# Recognizing a glutamate and its neighboring loops on a WGR domain

A glutamate on a helix, with a tyrosine and an aspartate in a nearby loop, marks this site on a WGR domain-containing protein from an unclassified Sphingopyxis. The target sequence may be only one domain of that protein. All structures and binding outcomes here are computed predictions, and none comes from an experiment.

Target: MGSIEKYLTSPNDQEQVVISKRDDATFTFQRRWRDGTGWGPLGPECGIYDSALTAETEAMQQVPWMAKLRQ

Starting 82-residue minibinder: SLKEEAALLSDDELEAIVKKTVDDANAFVDARVAAGDDSDGIIALKAMADHLQKMYDNGEEKYLIYSQAVHARRLLQRLQAQ

Co-folded model of the target and the binder:
């Protein structure tokens, strides 16, 4: 129902953060992990924010491999 | 950082922040909706405040709850300045 704004893939290619726009004018991020050569199902919405930039910034605070990218 | 700020909060302080943020956001939203405002900002603020309450009720980590509260407050303040 929403739309994908951005994909961010971990350096080891095993995890992905998906930034999405929701139907209620908010943005969120969800995590998923590799399942063979594809991706497993999206995890729960990890927070509800008013911009895609905010969702990405918060993912950088909450997701360890993303926090390292800010270094 | 928000994580460092959250670490300084007692459980009682966090509870007070959540309650005040949700109450202030809902009061503003209710007034704007009653005046016919259906803008994206109002819709987003309601969703963010609802999610904040849900996070608190579910016992999410203090940092996560605080971060959600800060962002909801920032949106509320931006809308109030318009």
């Amino acid at each position: 129902m929403g739309s994908i704004e951005k994909y961010l893939t971990s350096p080891n290619d095993q995890e992905q953060v998906v930034i999405s726009k929701r139907d209620d004018a908010t943005f969120t991020f969800q995590r998923r992990w590799r399942d063979g050569t594809g991706w497993g199902p999206l995890g729960p919405e990890c927070g509800i924010y008013d911009s895609a930039l905010t969702a990405e910034t918060e993912a950088m605070q909450q997701v360890p491999w993303m926090a390292k990218l800010r270094q | 950082s928000l994580k460092e700020e959250a670490a300084l909060l007692s459980d009682d302080e966090l509870e007070a922040i959540v309650k005040k943020t949700v109450d202030d956001a809902n009061a503003f939203v209710d007034a704007r909706v009653a005046a016919g405002d259906d803008s994206d900002g109002i819709i987003a603020l309601k969703a963010m405040a609802d999610h904040l309450q849900k996070m608190y009720d579910n016992g999410e980590e203090k940092y996560l709850i605080y971060s959600q509260a800060v962002h909801a407050r920032r949106l509320l303040q931006r809308l109030q300045a318009q």

The binder's helix 3 lies against target residues D24, A25 and the loop from G47 to D50. Its helix 4 reaches the same loop and the target helix bearing T54, Q62 and the glutamate, E58. Each design makes substitutions in the parent, the best binder so far, and is compared with it.

## Design 1: M48L

M48L, in helix 3, is predicted to weaken binding. The methionine lies against the target's I48, Y49 and D50, whereas leucine keeps I48 and Y49 but trades D50 for T26. A flexible, unbranched chain may follow this loop better.

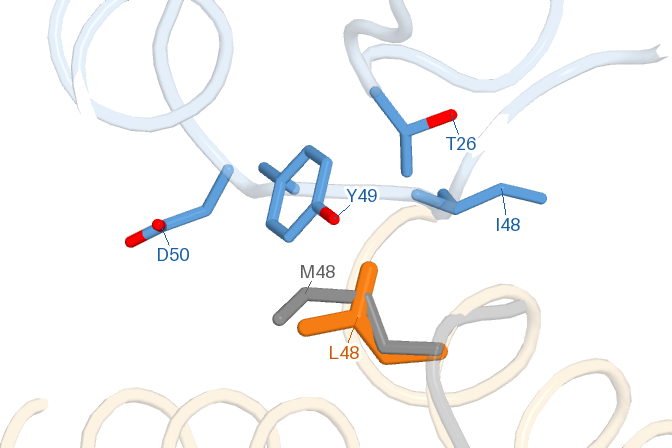
M48L beside target T26, I48, Y49 and D50, with the old side chain gray, the new one orange and the target's residues blue. Only one of the repeated predictions is pictured each time, with dashes for its possible hydrogen bonds; some don't hold up in repeat predictions, and the text doesn't count them.

## Design 2: I43R and L64F

With I43R and L64F, the modelled interaction gets stronger, and this design becomes the parent. In helix 3, isoleucine rests on target D24, while arginine only grazes D23, D24 and A25, and binder A44 leaves A25. In helix 4, phenylalanine meets target Q62 as leucine does. Positive charge near the aspartates may help, but neither substitution can be credited separately.

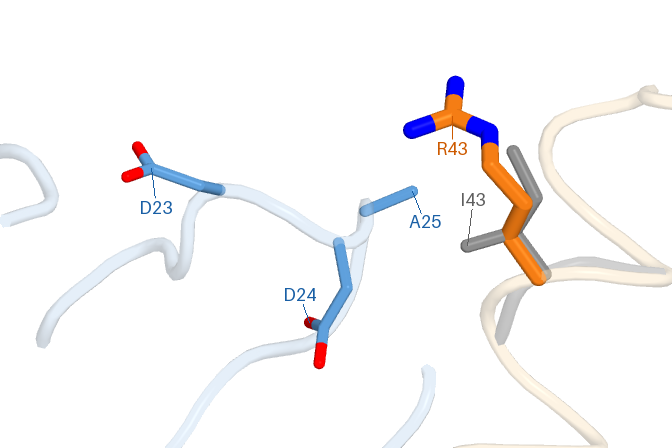
I43R with target D23, D24 and A25.

## Design 3: F64A and S67K

Together, F64A and S67K are predicted to weaken binding. Alanine gives up the contact with target Q62, and lysine replaces serine's hydrogen bond to target E58 with a salt bridge. Binder Y63 loses its own bond to E58 and its contact with Q61, and binder H51 leaves G47. The new ion pair may come at its neighbors' expense.

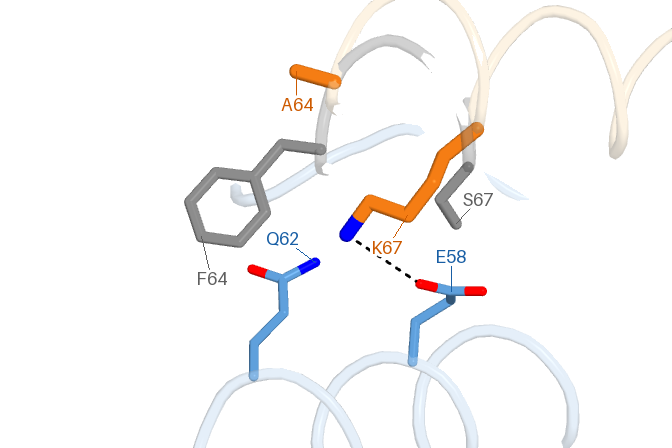
S67K and F64A with target E58 and Q62.

## Design 4: H51P and F64A

Pairing H51P with F64A strengthens the modelled interaction. Histidine in helix 3 covers target G47 and I48, but proline only brushes I48, and alanine scarcely reaches target Q62. Binder Y63 now leans on E58, while S67 loses its bond there. These contacts do not readily explain the gain. The parent now carries I43R, H51P and alanine at 64.

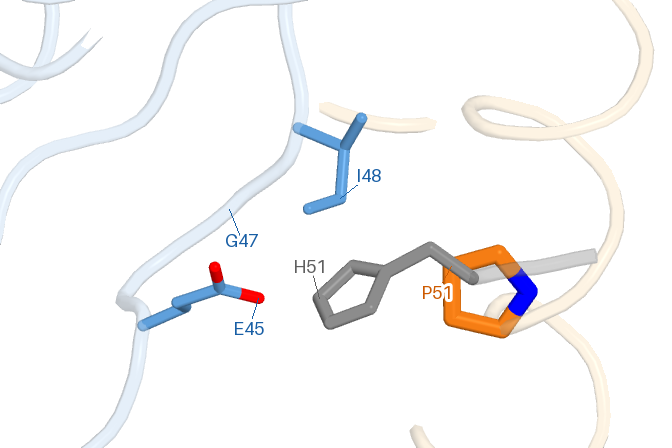
H51P with target E45, G47 and I48.

## Design 5: K3H and H71Q

Predicted binding falls sharply with K3H and H71Q. In helix 1, histidine keeps lysine's contact with target Q61, including the backbone hydrogen bond. In helix 4, glutamine still meets target Y49 and T54 and bonds to E58, but no longer lies against that glutamate. Binder S67 regains its E58 bond. Losing the ring at 71 or the charge at 3 could be responsible.

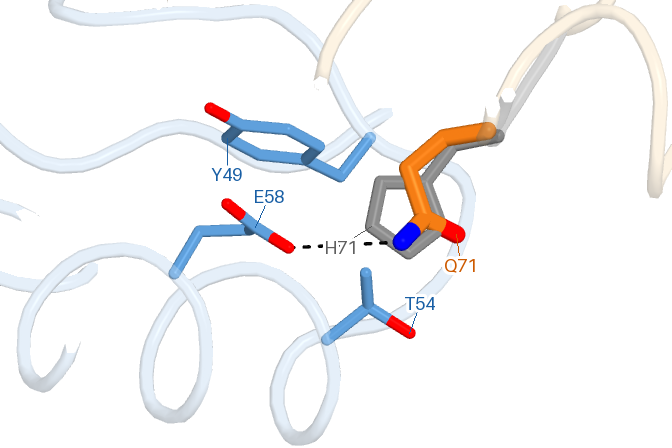
H71Q with target Y49, T54 and E58.

## Design 6: Y63F and L75V

Y63F and L75V, both in helix 4, make the modelled interaction much weaker. Phenylalanine stays on target Q61 and Q62 but, lacking a hydroxyl, loses E58. Binder K3 also loses its bond to Q61. Valine's closer contact with target D50 and a restored bond from binder S67 to E58 evidently do not compensate.

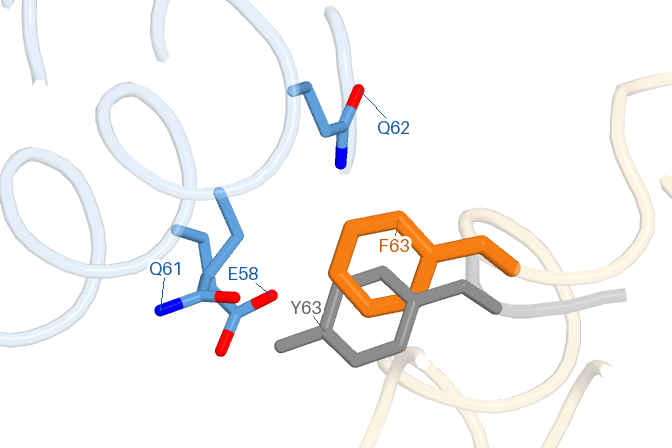
Y63F with target E58, Q61 and Q62.

## Design 7: L2Y and Q77K

L2Y with Q77K is predicted to weaken binding greatly. Tyrosine in helix 1 skims target E58 as leucine does, and position 77 in helix 4 makes no lasting target contact in either form. Binder Y63 stops leaning on E58, while S67 bonds to it and A47 settles on target D24. These shifts leave so large a loss unexplained.

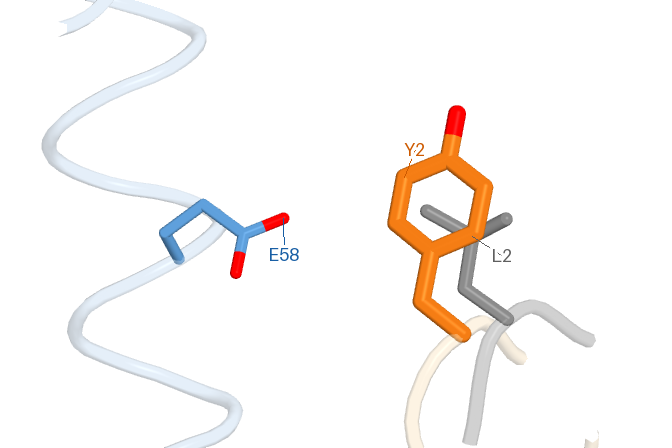
L2Y with target E58.

## Design 8: S67D and R78Y

The modelled interaction is far weaker with S67D and R78Y, and the binder has no reliable placement. In the parent, S67 sits near target E58 and Q62, and R78 in helix 4 forms a salt bridge with target D50. Aspartate could repel E58, and tyrosine cannot supply the bridge's positive charge.

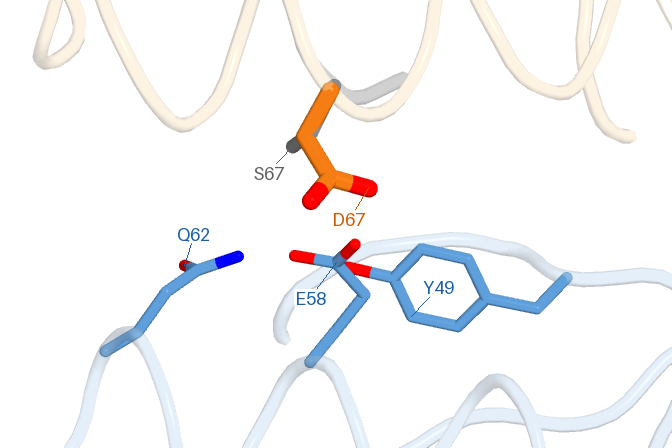
S67D laid onto the parent's pose, with target Y49, E58 and Q62.

## Design 9: A47L

A47L, in helix 3, lowers predicted binding. Alanine lightly touches target R22, D24, T26 and I48. Leucine presses on D24 and T26, but binder D40 loses target A25, suggesting that the added bulk nudges the helix away.

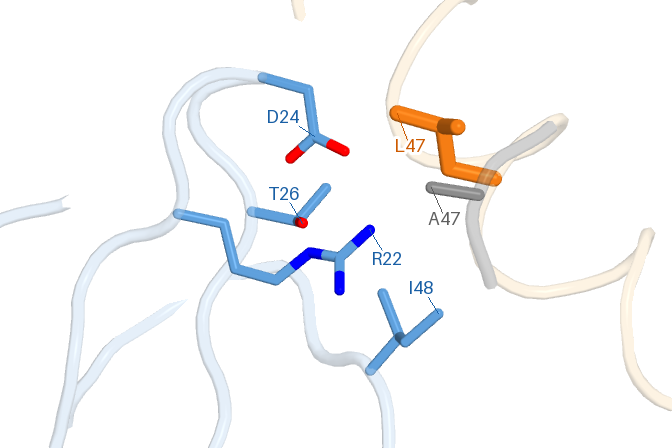
A47L with target R22, D24, T26 and I48.

## Design 10: S67D and H71L

Combining S67D with H71L greatly weakens the modelled interaction and leaves the binder's position uncertain. The parent's H71 lies against target Y49, T54 and E58 and hydrogen-bonds to E58. Leucine cannot make that bond, and aspartate again brings like charge near the glutamate. Either could be damaging.

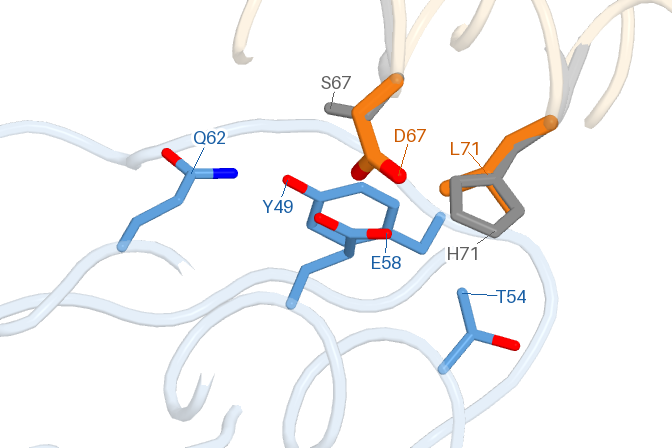
H71L and S67D laid onto the parent's pose, with target Y49, T54, E58 and Q62.

## Design 11: D40E

D40E is predicted to weaken binding. Both acids rest on target A25 from helix 3, so the contacts offer no explanation for the cost of the extra methylene.

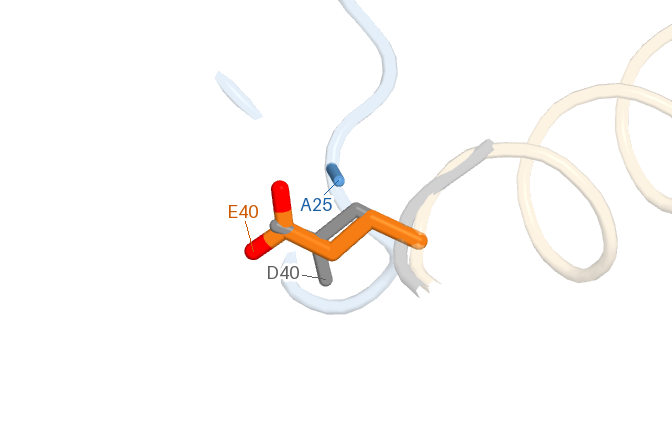
D40E with target A25.

## Design 12: Y63F

On its own, Y63F makes predicted binding much weaker, and no dependable complex emerges. Tyrosine lies across target E58, Q61 and Q62 and hydrogen-bonds to E58. Since only the hydroxyl is removed, that bond appears central, and its loss could suffice to explain design 6.

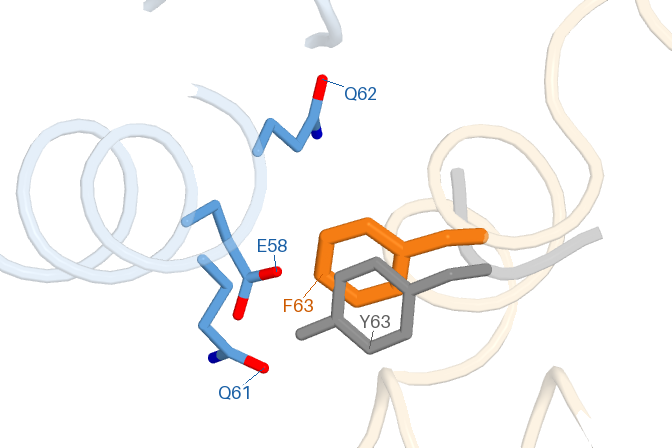
Y63F with target E58, Q61 and Q62.

## Design 13: L2E and R78Q

L2E and R78Q bring a steep drop in predicted binding, with no trustworthy pose. Glutamate puts negative charge where leucine skims target E58, and neutral glutamine cannot keep arginine's salt bridge to target D50. Both changes plausibly suit this acidic surface poorly.

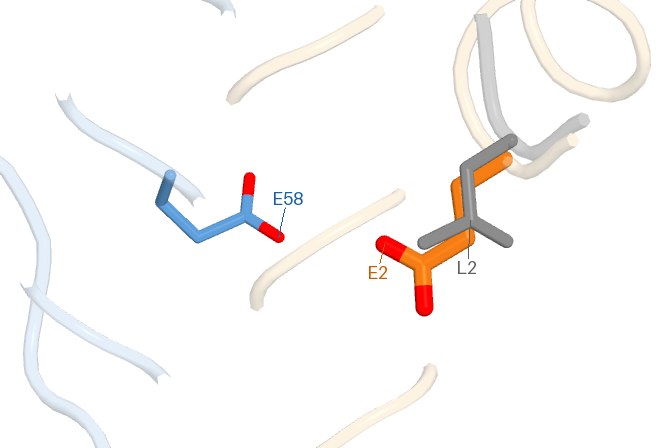
L2E with target E58.

## Design 14: Y63Q and S67T

With Y63Q and S67T, the modelled interaction gets much weaker. Glutamine holds none of tyrosine's contacts with target E58, Q61 and Q62, and binder K3 loses its Q61 bond. Threonine rests more firmly on E58 than serine does, and binder A47 gains target D24. Polarity at 63 seems insufficient without the ring's reach.

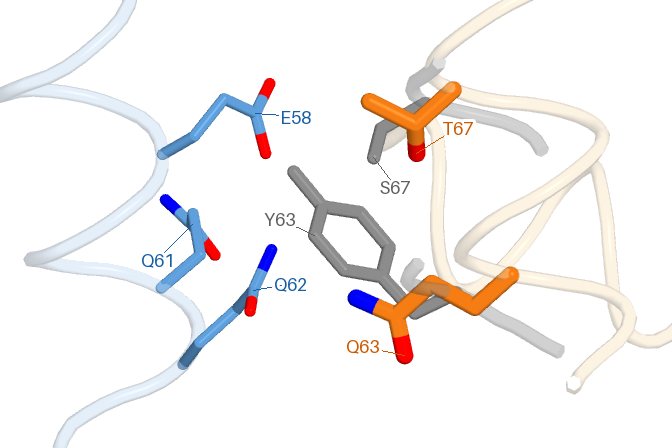
Y63Q and S67T with target E58, Q61 and Q62.

## Design 15: R78I

R78I alone is predicted to weaken binding severely, and the binder cannot be placed with confidence. Short and uncharged, isoleucine cannot replace arginine's salt bridge to target D50. Losing this ion pair may also account for designs 8 and 13.

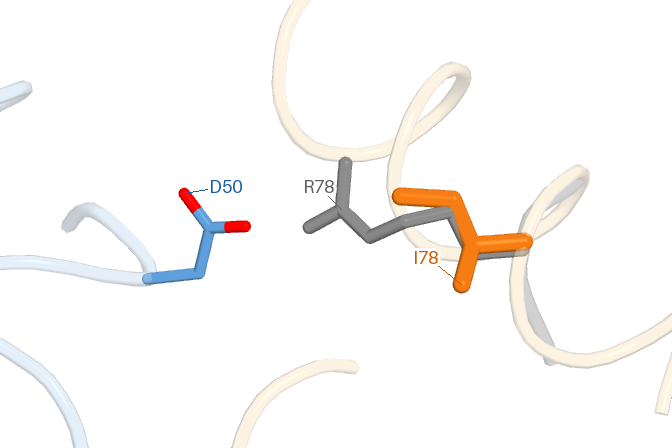
R78I with target D50.

## Design 16: K3L and A47M

Predicted binding is far weaker with K3L and A47M. Leucine gives up lysine's bond to the backbone of target Q61 and hardly reaches that residue. Methionine presses on target D24 and T26, as leucine does in design 9. The lost bond and the added bulk may both contribute.

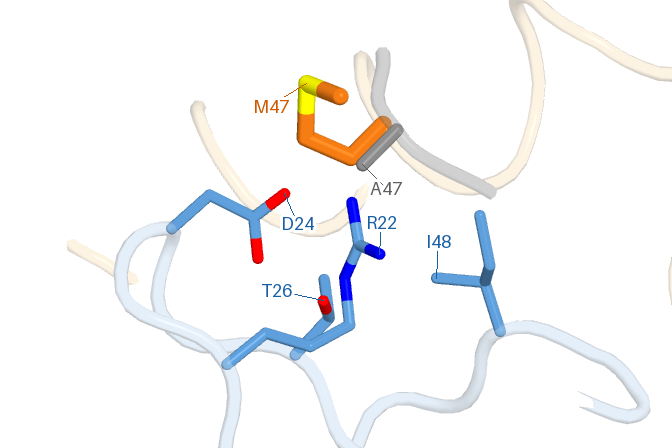
A47M with target R22, D24, T26 and I48.

## Design 17: P51H

P51H strengthens the modelled interaction and gives a new parent. The restored histidine covers target G47 and I48, where proline only brushes I48, and it probably suits the helix better. This design differs from design 2 only by F64A, which points to that substitution as the gain in design 4, and to S67K as the liability in design 3.

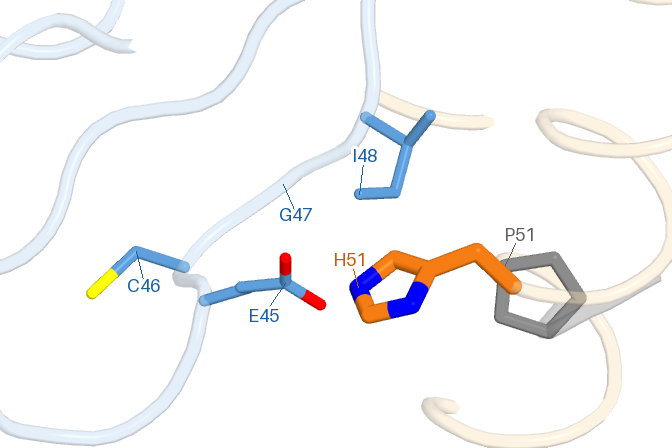
P51H with target E45, C46, G47 and I48.

## Design 18: A64R

A64R leaves predicted binding about the same, so the parent stands. Where alanine just grazes target Q62, arginine lies against it and hydrogen-bonds to both Q62 and the backbone of target C46. The cost of ordering and desolvating a long, charged side chain may cancel these bonds.

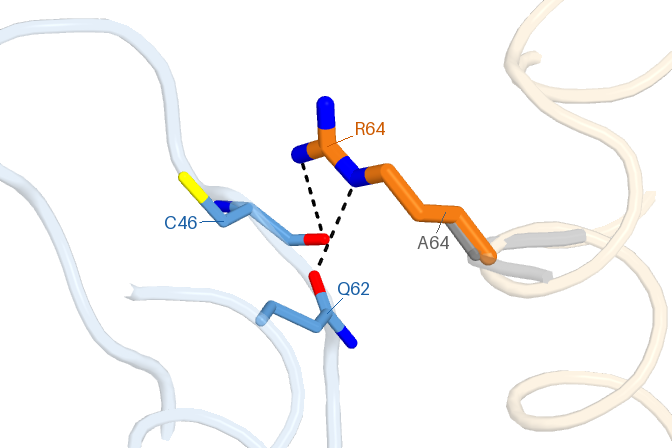
A64R with target C46 and Q62.

## What the target wants from a binder

The best binder is design 17. It differs from the start by I43R and L64A, has a confidently modelled interface and is predicted to bind far more strongly.

Final sequence: SLKEEAALLSDDELEAIVKKTVDDANAFVDARVAAGDDSDGIRALKAMADHLQKMYDNGEEKYAIYSQAVHARRLLQRLQAQ

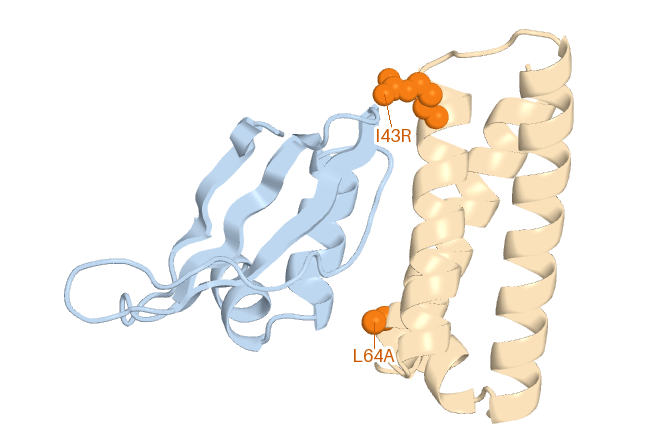
The final complex, with the target pale blue, the binder pale orange and the side chains that differ from the start as orange spheres.

The predictions favor specific partners for the target's acids: tyrosine at binder position 63, with its hydroxyl on E58, and arginine at 78, paired with D50. Single substitutions support both. Histidine at 71, against Y49, T54 and E58, and lysine at 3, bonded to the Q61 backbone, also look worth keeping, though each is changed only in pairs. Binder Q68 bonds to the backbone of target I48 but is untested.

Along helix 3, the predictions favor aspartate at 40, a small residue at 47, methionine at 48 and histidine at 51. Arginine at 43 is carried forward without a separate test. At 64, alanine and arginine do about equally well, and alanine outdoes phenylalanine.

The predictions argue against removing the hydroxyl at 63 or the charge at 78, and against bulk at 47. Less certainly, they disfavor acids near target E58 and any replacement for serine at 67. Added contacts alone are no guarantee of stronger predicted binding.